# Editing a nanobody against a Chloroflexota histidine kinase domain protein

The target is a Chloroflexota protein containing a signal transduction histidine kinase internal region, and the sequence used may represent one domain of it. The nanobody's site combines a helical surface of hydrophobic and charged residues with nearby loops.

Target sequence: MFRYALAGSERGQVPLEEELSFVDDYLEIEHARFGERLQITRDIDPQALSVPVPSLILQPLVENAVRHSHGEDGRVALDIRVEVVDEGVRITVADQGPGMPPGYRIGDSPGHGLRNVDERLRKTYGRGLEVRVNEPRGTAVIIFISA

Starting nanobody: QVQLQESGGGLVQAGGSLRLSCAASGNVFRILLAGWYRQAPGKERELVASIFKSGSTDYADSVKGRFTISRDNAKNTVYLQMNSLKPEDTAVYYCAALVLYLPDPETLDPAIEMYWGQGTQVTVSS

Predicted structure:
């Protein structure tokens, strides 16, 4: 499905600003669904907004976080961070859910979207998703976009 | 369930113009990204033009200056204006769109999926 999405030119990528706008539209609906139980924070370096990224590279991470990171009280806390680093752009989607099992690997995901993103990143940049423990709890999923 | 329906294809003489339309139906909240692809006999499907939610556009080199993609958000419709048509433009043209929609409107559980139309034939005679 995503393999065919608008990938016919050398510009099979979108500015990060467009991808973030897709995420905002998605979260607008989720916020109507969950109300105050959905809390989203953003820390986005504006210098990264024009950086080209593969379309739908960020959206699956956000969908995964919303669907699978419910806390004990049914709350979802989501943090989206975009940082310019020496080697490019680092994008982090972090939640405060139950966290990943010990020894978790992307290939072990029952998911669907995360595996596809990992494969696309490896193909495009030679480097897949990173998954880490978030503090104080939850999961952080990290995308690296090299320049 | 979302469906994309293309229209506006047909037979035209070289130098002529056609306007293709792609209408999205179903519980569509928003078209996030859309494009037109074409496939000539014996060839691979290729991206012709794309348009973002912002209105930004991208075109294949072979159609730049001749084709214009546009959208009408109120009608959930995407258009391809094709001018100065050449026999080499003969192909089946497919609409594709990344759609934010509600599979079950009672649950407000959004989904984002890529959809394709069934295609519309464009034939340019010399």
């Amino acid at each position: 499905m995503f393999r065919y999405a608008l990938a016919g030119s050398e510009r099979g990528q979108v500015p990060l600003e467009e991808e973030l706008s897709f995420v905002d539209d998605y979260l607008e609906i989720e916020h109507a669904r969950f109300g105050e139980r959905l809390q989203i924070t953003r820390d986005i370096d504006p210098q990264a907004l024009s950086v080209p990224v593969p379309s739908l590279i960020l959206q699956p991470l956000v969908e995964n976080a919303v669907r699978h990171s419910h806390g004990e009280d049914g709350r979802v806390a989501l943090d989206i961070r975009v940082e310019v680093v020496d080697e490019g752009v680092r994008i982090t989607v972090a939640d405060q859910g139950p966290g990943m099992p010990p020894g978790y690997r992307i290939g072990d995901s029952p998911g669907h979207g995360l595996r596809n993103v990992d494969e696309r990143l490896r193909k495009t940049y030679g480097r897949g998703l990173e998954v880490r423990v978030n503090e104080p709890r939850g999961t952080a999923v990290i995308i690296f976009i090299s320049a | 369930q979302v469906q994309l329906q293309e229209s506006g294809g047909g037979l035209v003489q070289a130098g002529g113009s056609l306007r293709l339309s792609c209408a999205a139906s179903g519980n569509v909240f928003r078209i996030l990204l859309a494009g037109w692809y074409r496939q000539a006999p014996g060839k691979e499907r290729e991206l012709v033009a794309s348009i973002f939610k912002s209105g930004s556009t991208d075109y294949a080199d072979s159609v730049k200056g001749r084709f214009t993609i546009s959208r009408d958000n109120a009608k959930n419709t995407v258009y391809l204006q094709m001018n100065s048509l050449k026999p080499e433009d003969t192909a089946v043209y497919y609409c594709a769109a990344l759609v934010l929609y509600l599979p079950d409107p009672e649950t407000l559980d959004p989904a984002i999926e890529m959809y394709w139309g069934q295609g519309t034939q464009v034939t340019v005679s010399s």

Numbering is sequential along each chain and follows no antibody scheme. Every structure and binding effect described here is predicted by computation rather than measured.

Initially, the nanobody's CDR1 lies against target F22, D25 and I29, while CDR2 reaches target V14, E18, S21 and D25. CDR3 covers target Y26, I29 and L56 and forms salt bridges with R33 and R67. Each trial modifies the running best, beginning with this design.

## Trial 1: L32I and L98I

Together, L32I in CDR1 and L98I in CDR3 are predicted to make little difference, and neither is kept. Binder I32 retains target F22 but loses D25, while binder I98 adds target R3 and L6 to its L56 contact. The pair could be individually neutral or could offset each other.

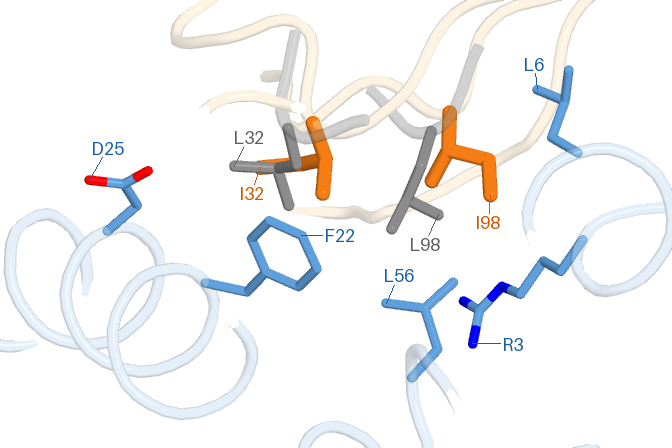
L32I and L98I near target R3, L6, F22, D25 and L56, with old side chains gray, new ones orange and target residues blue. The close-ups each come from a single predicted structure, whose polar contacts are dashed; the text goes by what most predictions agree on, which may be fewer bonds.

## Trial 2: L100F

The CDR3 edit L100F is strongly disfavored by the calculation. The original leucine rests against target D25, Y26 and I29, whereas the variant cannot be placed reliably. A rigid aromatic ring may fit poorly against this stretch of helix.

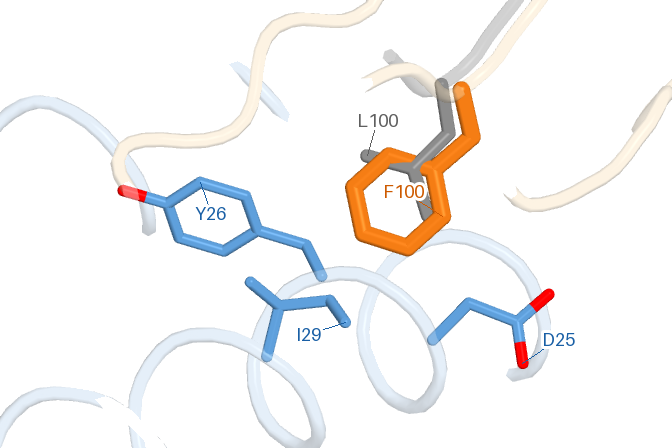
L100F beside target D25, Y26 and I29.

## Trial 3: S54A and L100H

Combining S54A in CDR2 with L100H is predicted to be very harmful. No dependable complex emerges. Alanine lacks the hydroxyl that bonds to target E18, and histidine puts a polar ring where leucine meets target Y26 and I29. Poor tolerance of rings at binder position 100 would explain both this trial and the previous one, although S54A may contribute.

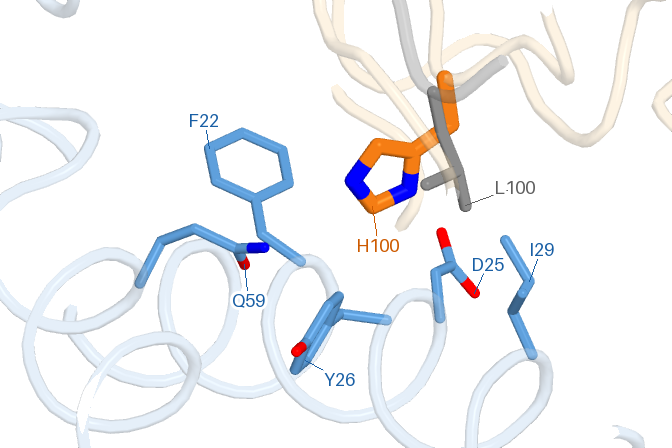
L100H among target F22, D25, Y26, I29 and Q59.

## Trial 4: L32S

The calculation disfavors L32S. Serine still touches target F22 but no longer reaches D25, and new contacts from binder F29 and I112 do not compensate. A small polar side chain probably covers the helix less effectively than leucine.

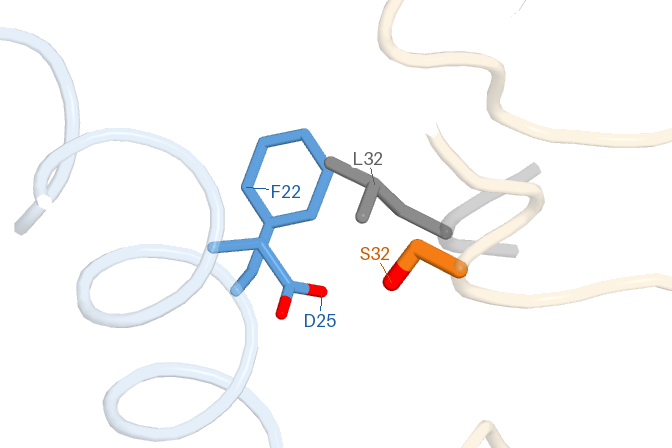
L32S next to target F22 and D25.

## Trial 5: F29Y

F29Y in CDR1 is predicted to be helpful and enters the running best. The ring stays against target I29, and the added hydroxyl forms a hydrogen bond with target E28. Tyrosine plausibly suits this spot because it serves a hydrophobic residue and its acidic neighbor at once.

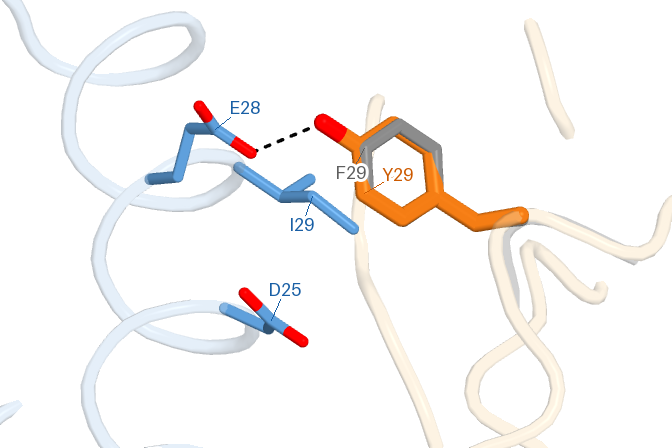
F29Y with target D25, E28 and I29.

## Trial 6: L32I

Made alone on the Y29 design, L32I is disfavored by the calculation. Isoleucine keeps target F22 and loses D25, and binder F52 also loses its contact with target F22. Since the two isomers have similar size and hydrophobicity, shape is the likely cause: isoleucine branches closer to the backbone.

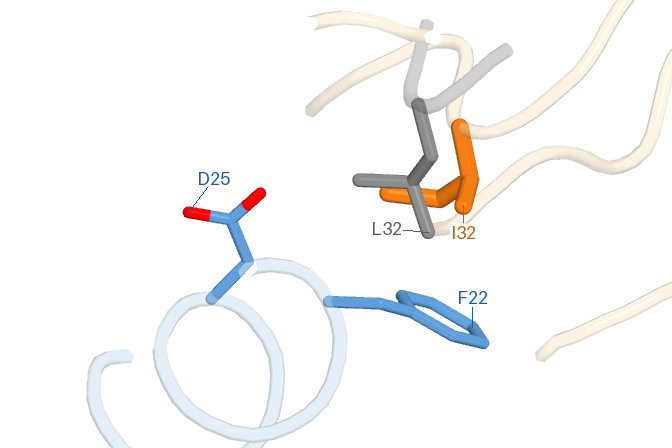
L32I against target F22 and D25.

## Trial 7: S54R and M114F

S54R in CDR2 with M114F in CDR3 is predicted to be harmless but brings no gain, so the running best stands. Arginine trades the hydrogen bond to target E18 for packing against E17 and E18 and a salt bridge with E17. Binder position 114 switches from target F2 to L6, while binder F52 loses target F22. A new salt bridge thus need not improve a design when other contacts are surrendered.

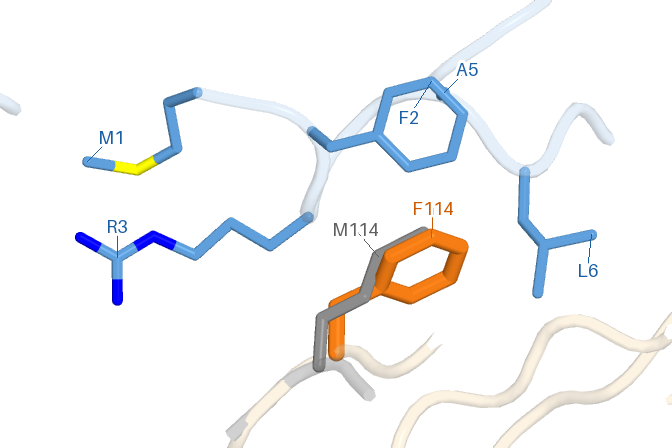
M114F near target M1, F2, R3, A5 and L6.

## Trial 8: F52N and M114I

The calculation favors F52N in CDR2 together with M114I, and both are carried forward. Asparagine gives up the ring's contacts with target V14 and F22, but hydrogen-bonds to E18 and touches Y4. Binder I114 meets target L6 and L56 in place of F2, an aliphatic setting suited to isoleucine.

The nanobody also shifts, bringing its L33 onto target Y4 and F22, while its S54 and P110 lose hydrogen bonds to target E18 and R67, respectively. The benefit may come from this repositioning, and the trial does not separate the two edits.

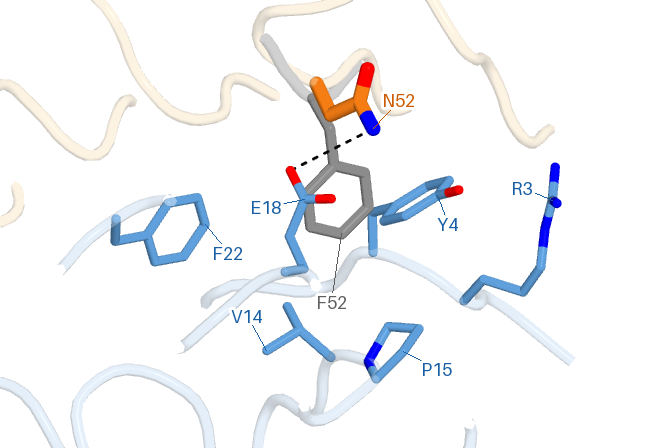
F52N surrounded by target Y4, V14, E18 and F22.

## Trial 9: L32Y

L32Y is predicted to be very harmful. Tyrosine lies against target F22 and hydrogen-bonds to its backbone, but loses D25. The nanobody moves, breaking the salt bridge from its R30 to target E28 and the contact from its L33 to target Y4. The larger ring seems to fit only at the expense of surrounding interactions.

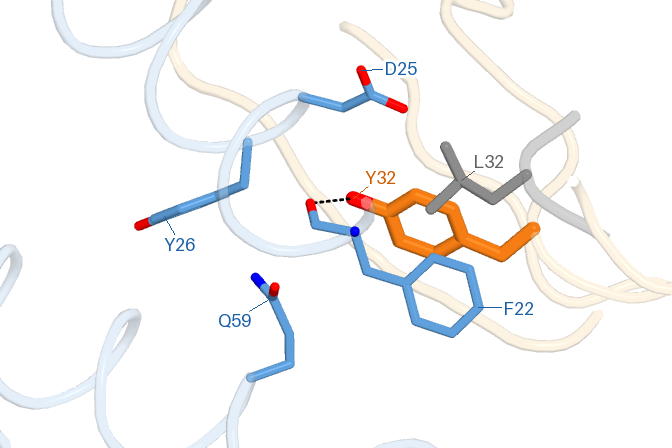
L32Y alongside target F22, D25, Y26 and Q59.

## Trial 10: L32I and N52F

Pairing L32I with the reversion N52F is strongly disfavored by the calculation. Binder I32 again loses target D25, and binder F52 regains target V14 but cannot hydrogen-bond to E18. As the complex rearranges, binder L33 leaves target Y4 and F22, and restored polar contacts from binder S54 and D109 do not rescue it. L32I is already unfavorable alone, so the reversion's share is uncertain.

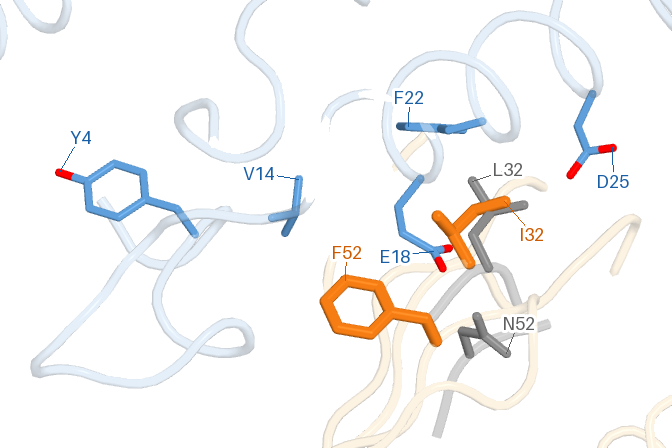
L32I and N52F with target Y4, V14, E18, F22 and D25.

## Trial 11: S50D

The CDR2 edit S50D is predicted to be harmful. Serine sits against target Y4 and hydrogen-bonds to its backbone, whereas aspartate only grazes R3 and Y4. Binder L33 also loses target F22. Despite the nearby arginine, this close approach to the loop appears to suit a small neutral hydroxyl better than a carboxylate.

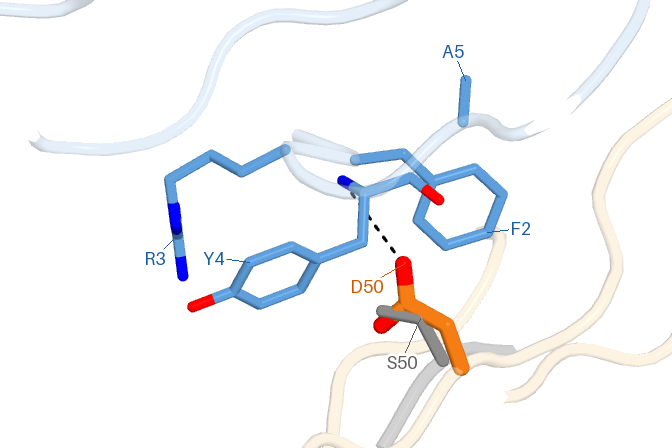
S50D beside target F2, R3, Y4 and A5.

## Trial 12: L32D and K53P

The calculation strongly disfavors L32D combined with K53P in CDR2. Without a reliable model of the complex, any explanation rests on the old contacts. Aspartate would put negative charge beside target D25, while proline would remove lysine's salt bridge to D25 and hydrogen bonds to target S21, and could distort the loop. Either edit might be responsible.

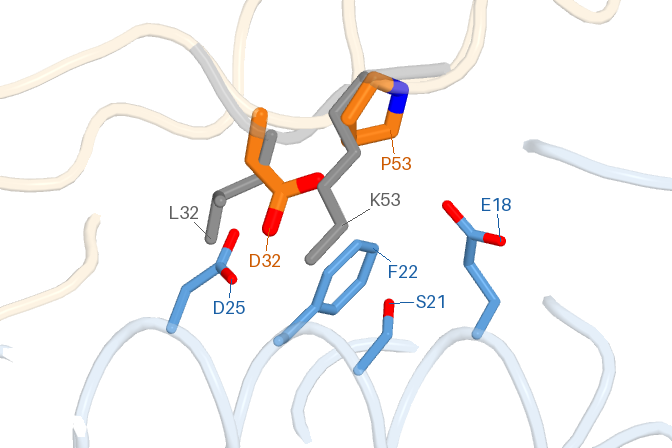
L32D and K53P laid onto the earlier design's pose, near target E18, S21, F22 and D25.

## Trial 13: Y29L and D109Y

Y29L in CDR1 with D109Y in CDR3 is predicted to be roughly neutral and is not adopted. Leucine keeps target I29 but forfeits the hydrogen bond to E28. Binder Y109 still lies against target R33, giving up the salt bridge but also removing a negative charge near target E30. Relief of that repulsion may balance the losses.

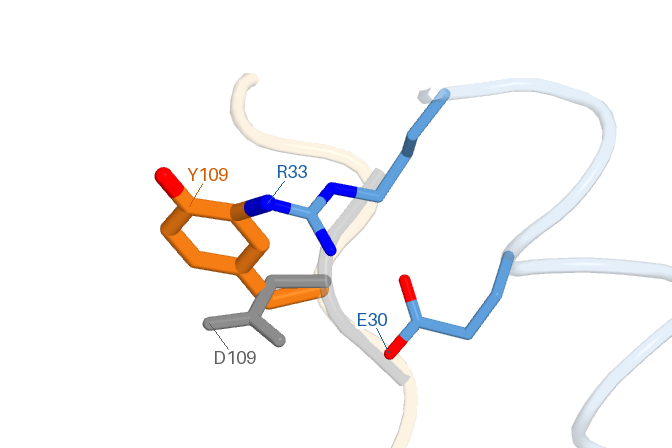
D109Y near target E30 and R33.

## Trial 14: L98I

On its own, L98I is favored by the calculation and joins the running best. Both side chains contact target L6, F22 and L56, so their immediate partners do not explain the gain. Further along CDR3, binder L108 gains a backbone hydrogen bond to target R33 and binder D109 recovers its salt bridge with target R67, although binder I114 loses target L56.

Isoleucine may therefore act by adjusting the loop. A similar benefit could have masked the cost of L32I in trial 1, though the background differs.

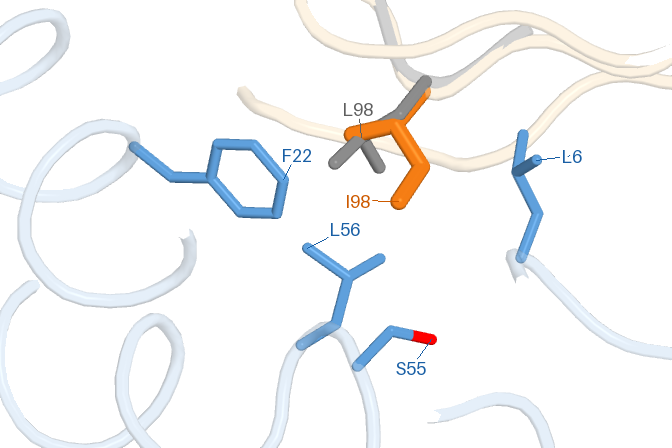
L98I among target L6, F22, S55 and L56.

## Trial 15: Y59S

Y59S in CDR2 is predicted to be harmless, with no advantage that would carry it forward. Both tyrosine and serine only brush target F2, which suggests that the ring contributes little to the interface.

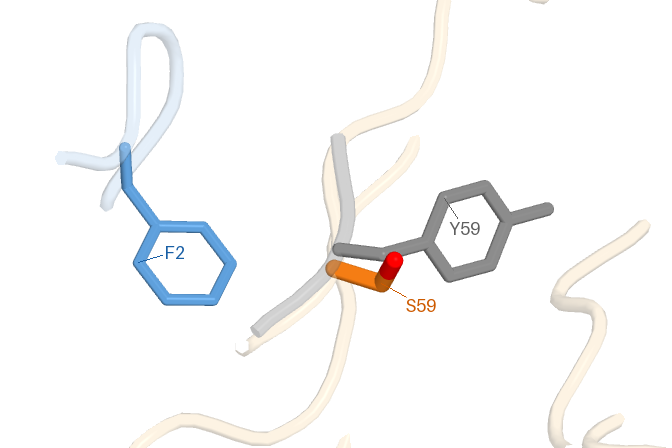
Y59S near target F2.

## Trial 16: K53R

The calculation is essentially indifferent to K53R, and lysine stays. Arginine preserves the packing and salt bridge with target D25 but loses the hydrogen bond to S21. Elsewhere, binder Y29 regains a hydrogen bond to target E28, while binder L108 loses its bond to target R33. Positive charge may matter more here than the particular side chain carrying it.

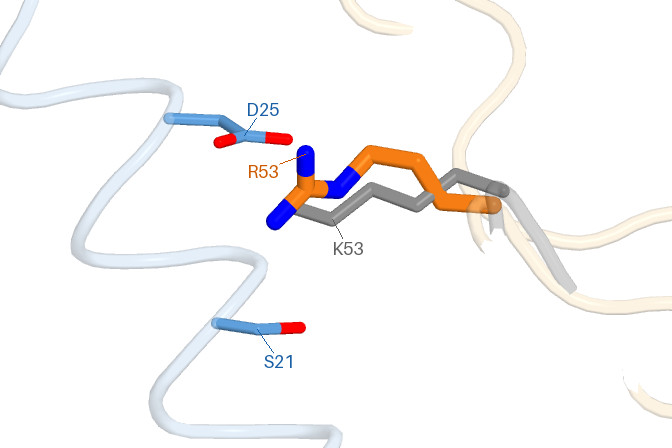
K53R beside target S21 and D25.

## Trial 17: N52F and K53R

N52F together with K53R is predicted to be harmful. Arginine again keeps the salt bridge to target D25, and its neutrality alone points to N52F as the cause. Phenylalanine touches target Y4, V14, E18 and F22 but sacrifices the E18 hydrogen bond. Meanwhile, binder L33 loses target Y4 and F22, and binder S50 no longer packs against Y4. The ring apparently gains its contacts by displacing its neighbors.

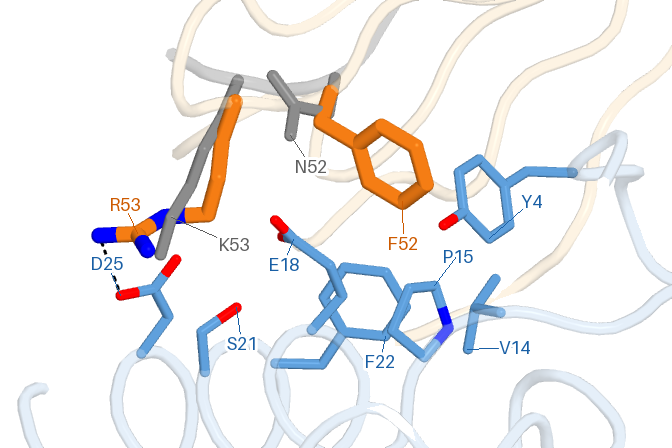
N52F and K53R with target Y4, V14, E18, S21, F22 and D25.

## The design with F29Y, F52N, L98I and M114I

The overall best is the design from trial 14, which the calculation strongly favors over the start and models with a confident interface.

Final nanobody: QVQLQESGGGLVQAGGSLRLSCAASGNVYRILLAGWYRQAPGKERELVASINKSGSTDYADSVKGRFTISRDNAKNTVYLQMNSLKPEDTAVYYCAAIVLYLPDPETLDPAIEIYWGQGTQVTVSS

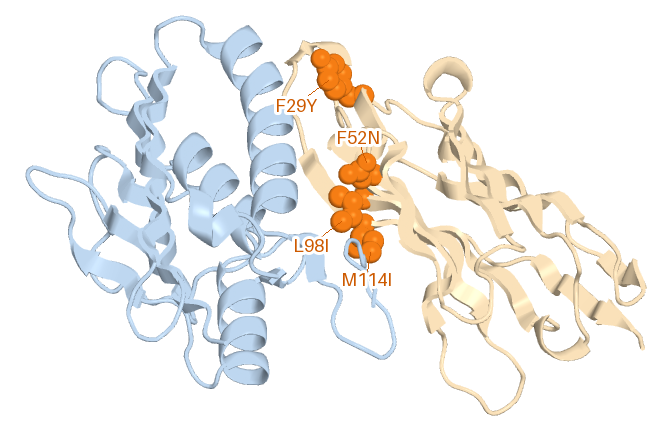
The final complex, with the target pale blue, the binder pale orange and the side chains of F29Y, F52N, L98I and M114I as orange spheres.

## What this target wants from a binder

Against the target helix bearing F22, D25, Y26 and I29, the predictions favor leucines at binder positions 32 and 100. Binder R30 and a lysine or arginine at 53 complement target D25. Tyrosine is preferred to phenylalanine at binder position 29, although its hydrogen bond to target E28 is absent from the final model.

Toward target E18 and the N-terminal loop, the predictions favor small, neutral polar residues, binder S50 and N52, which appear to leave room for binder L33 against target Y4 and F22. Isoleucine is preferred at binder position 98, facing target L6, F22 and L56. Binder I114 also meets target L6, but its own contribution is never isolated, and binder position 59 tolerates losing its ring.

The calculation argues against rings at binder positions 52 and 100, aspartate at 50, and smaller, bulkier or differently branched replacements for L32. Overall, it favors side chains that fit the target while letting their neighbors keep their contacts.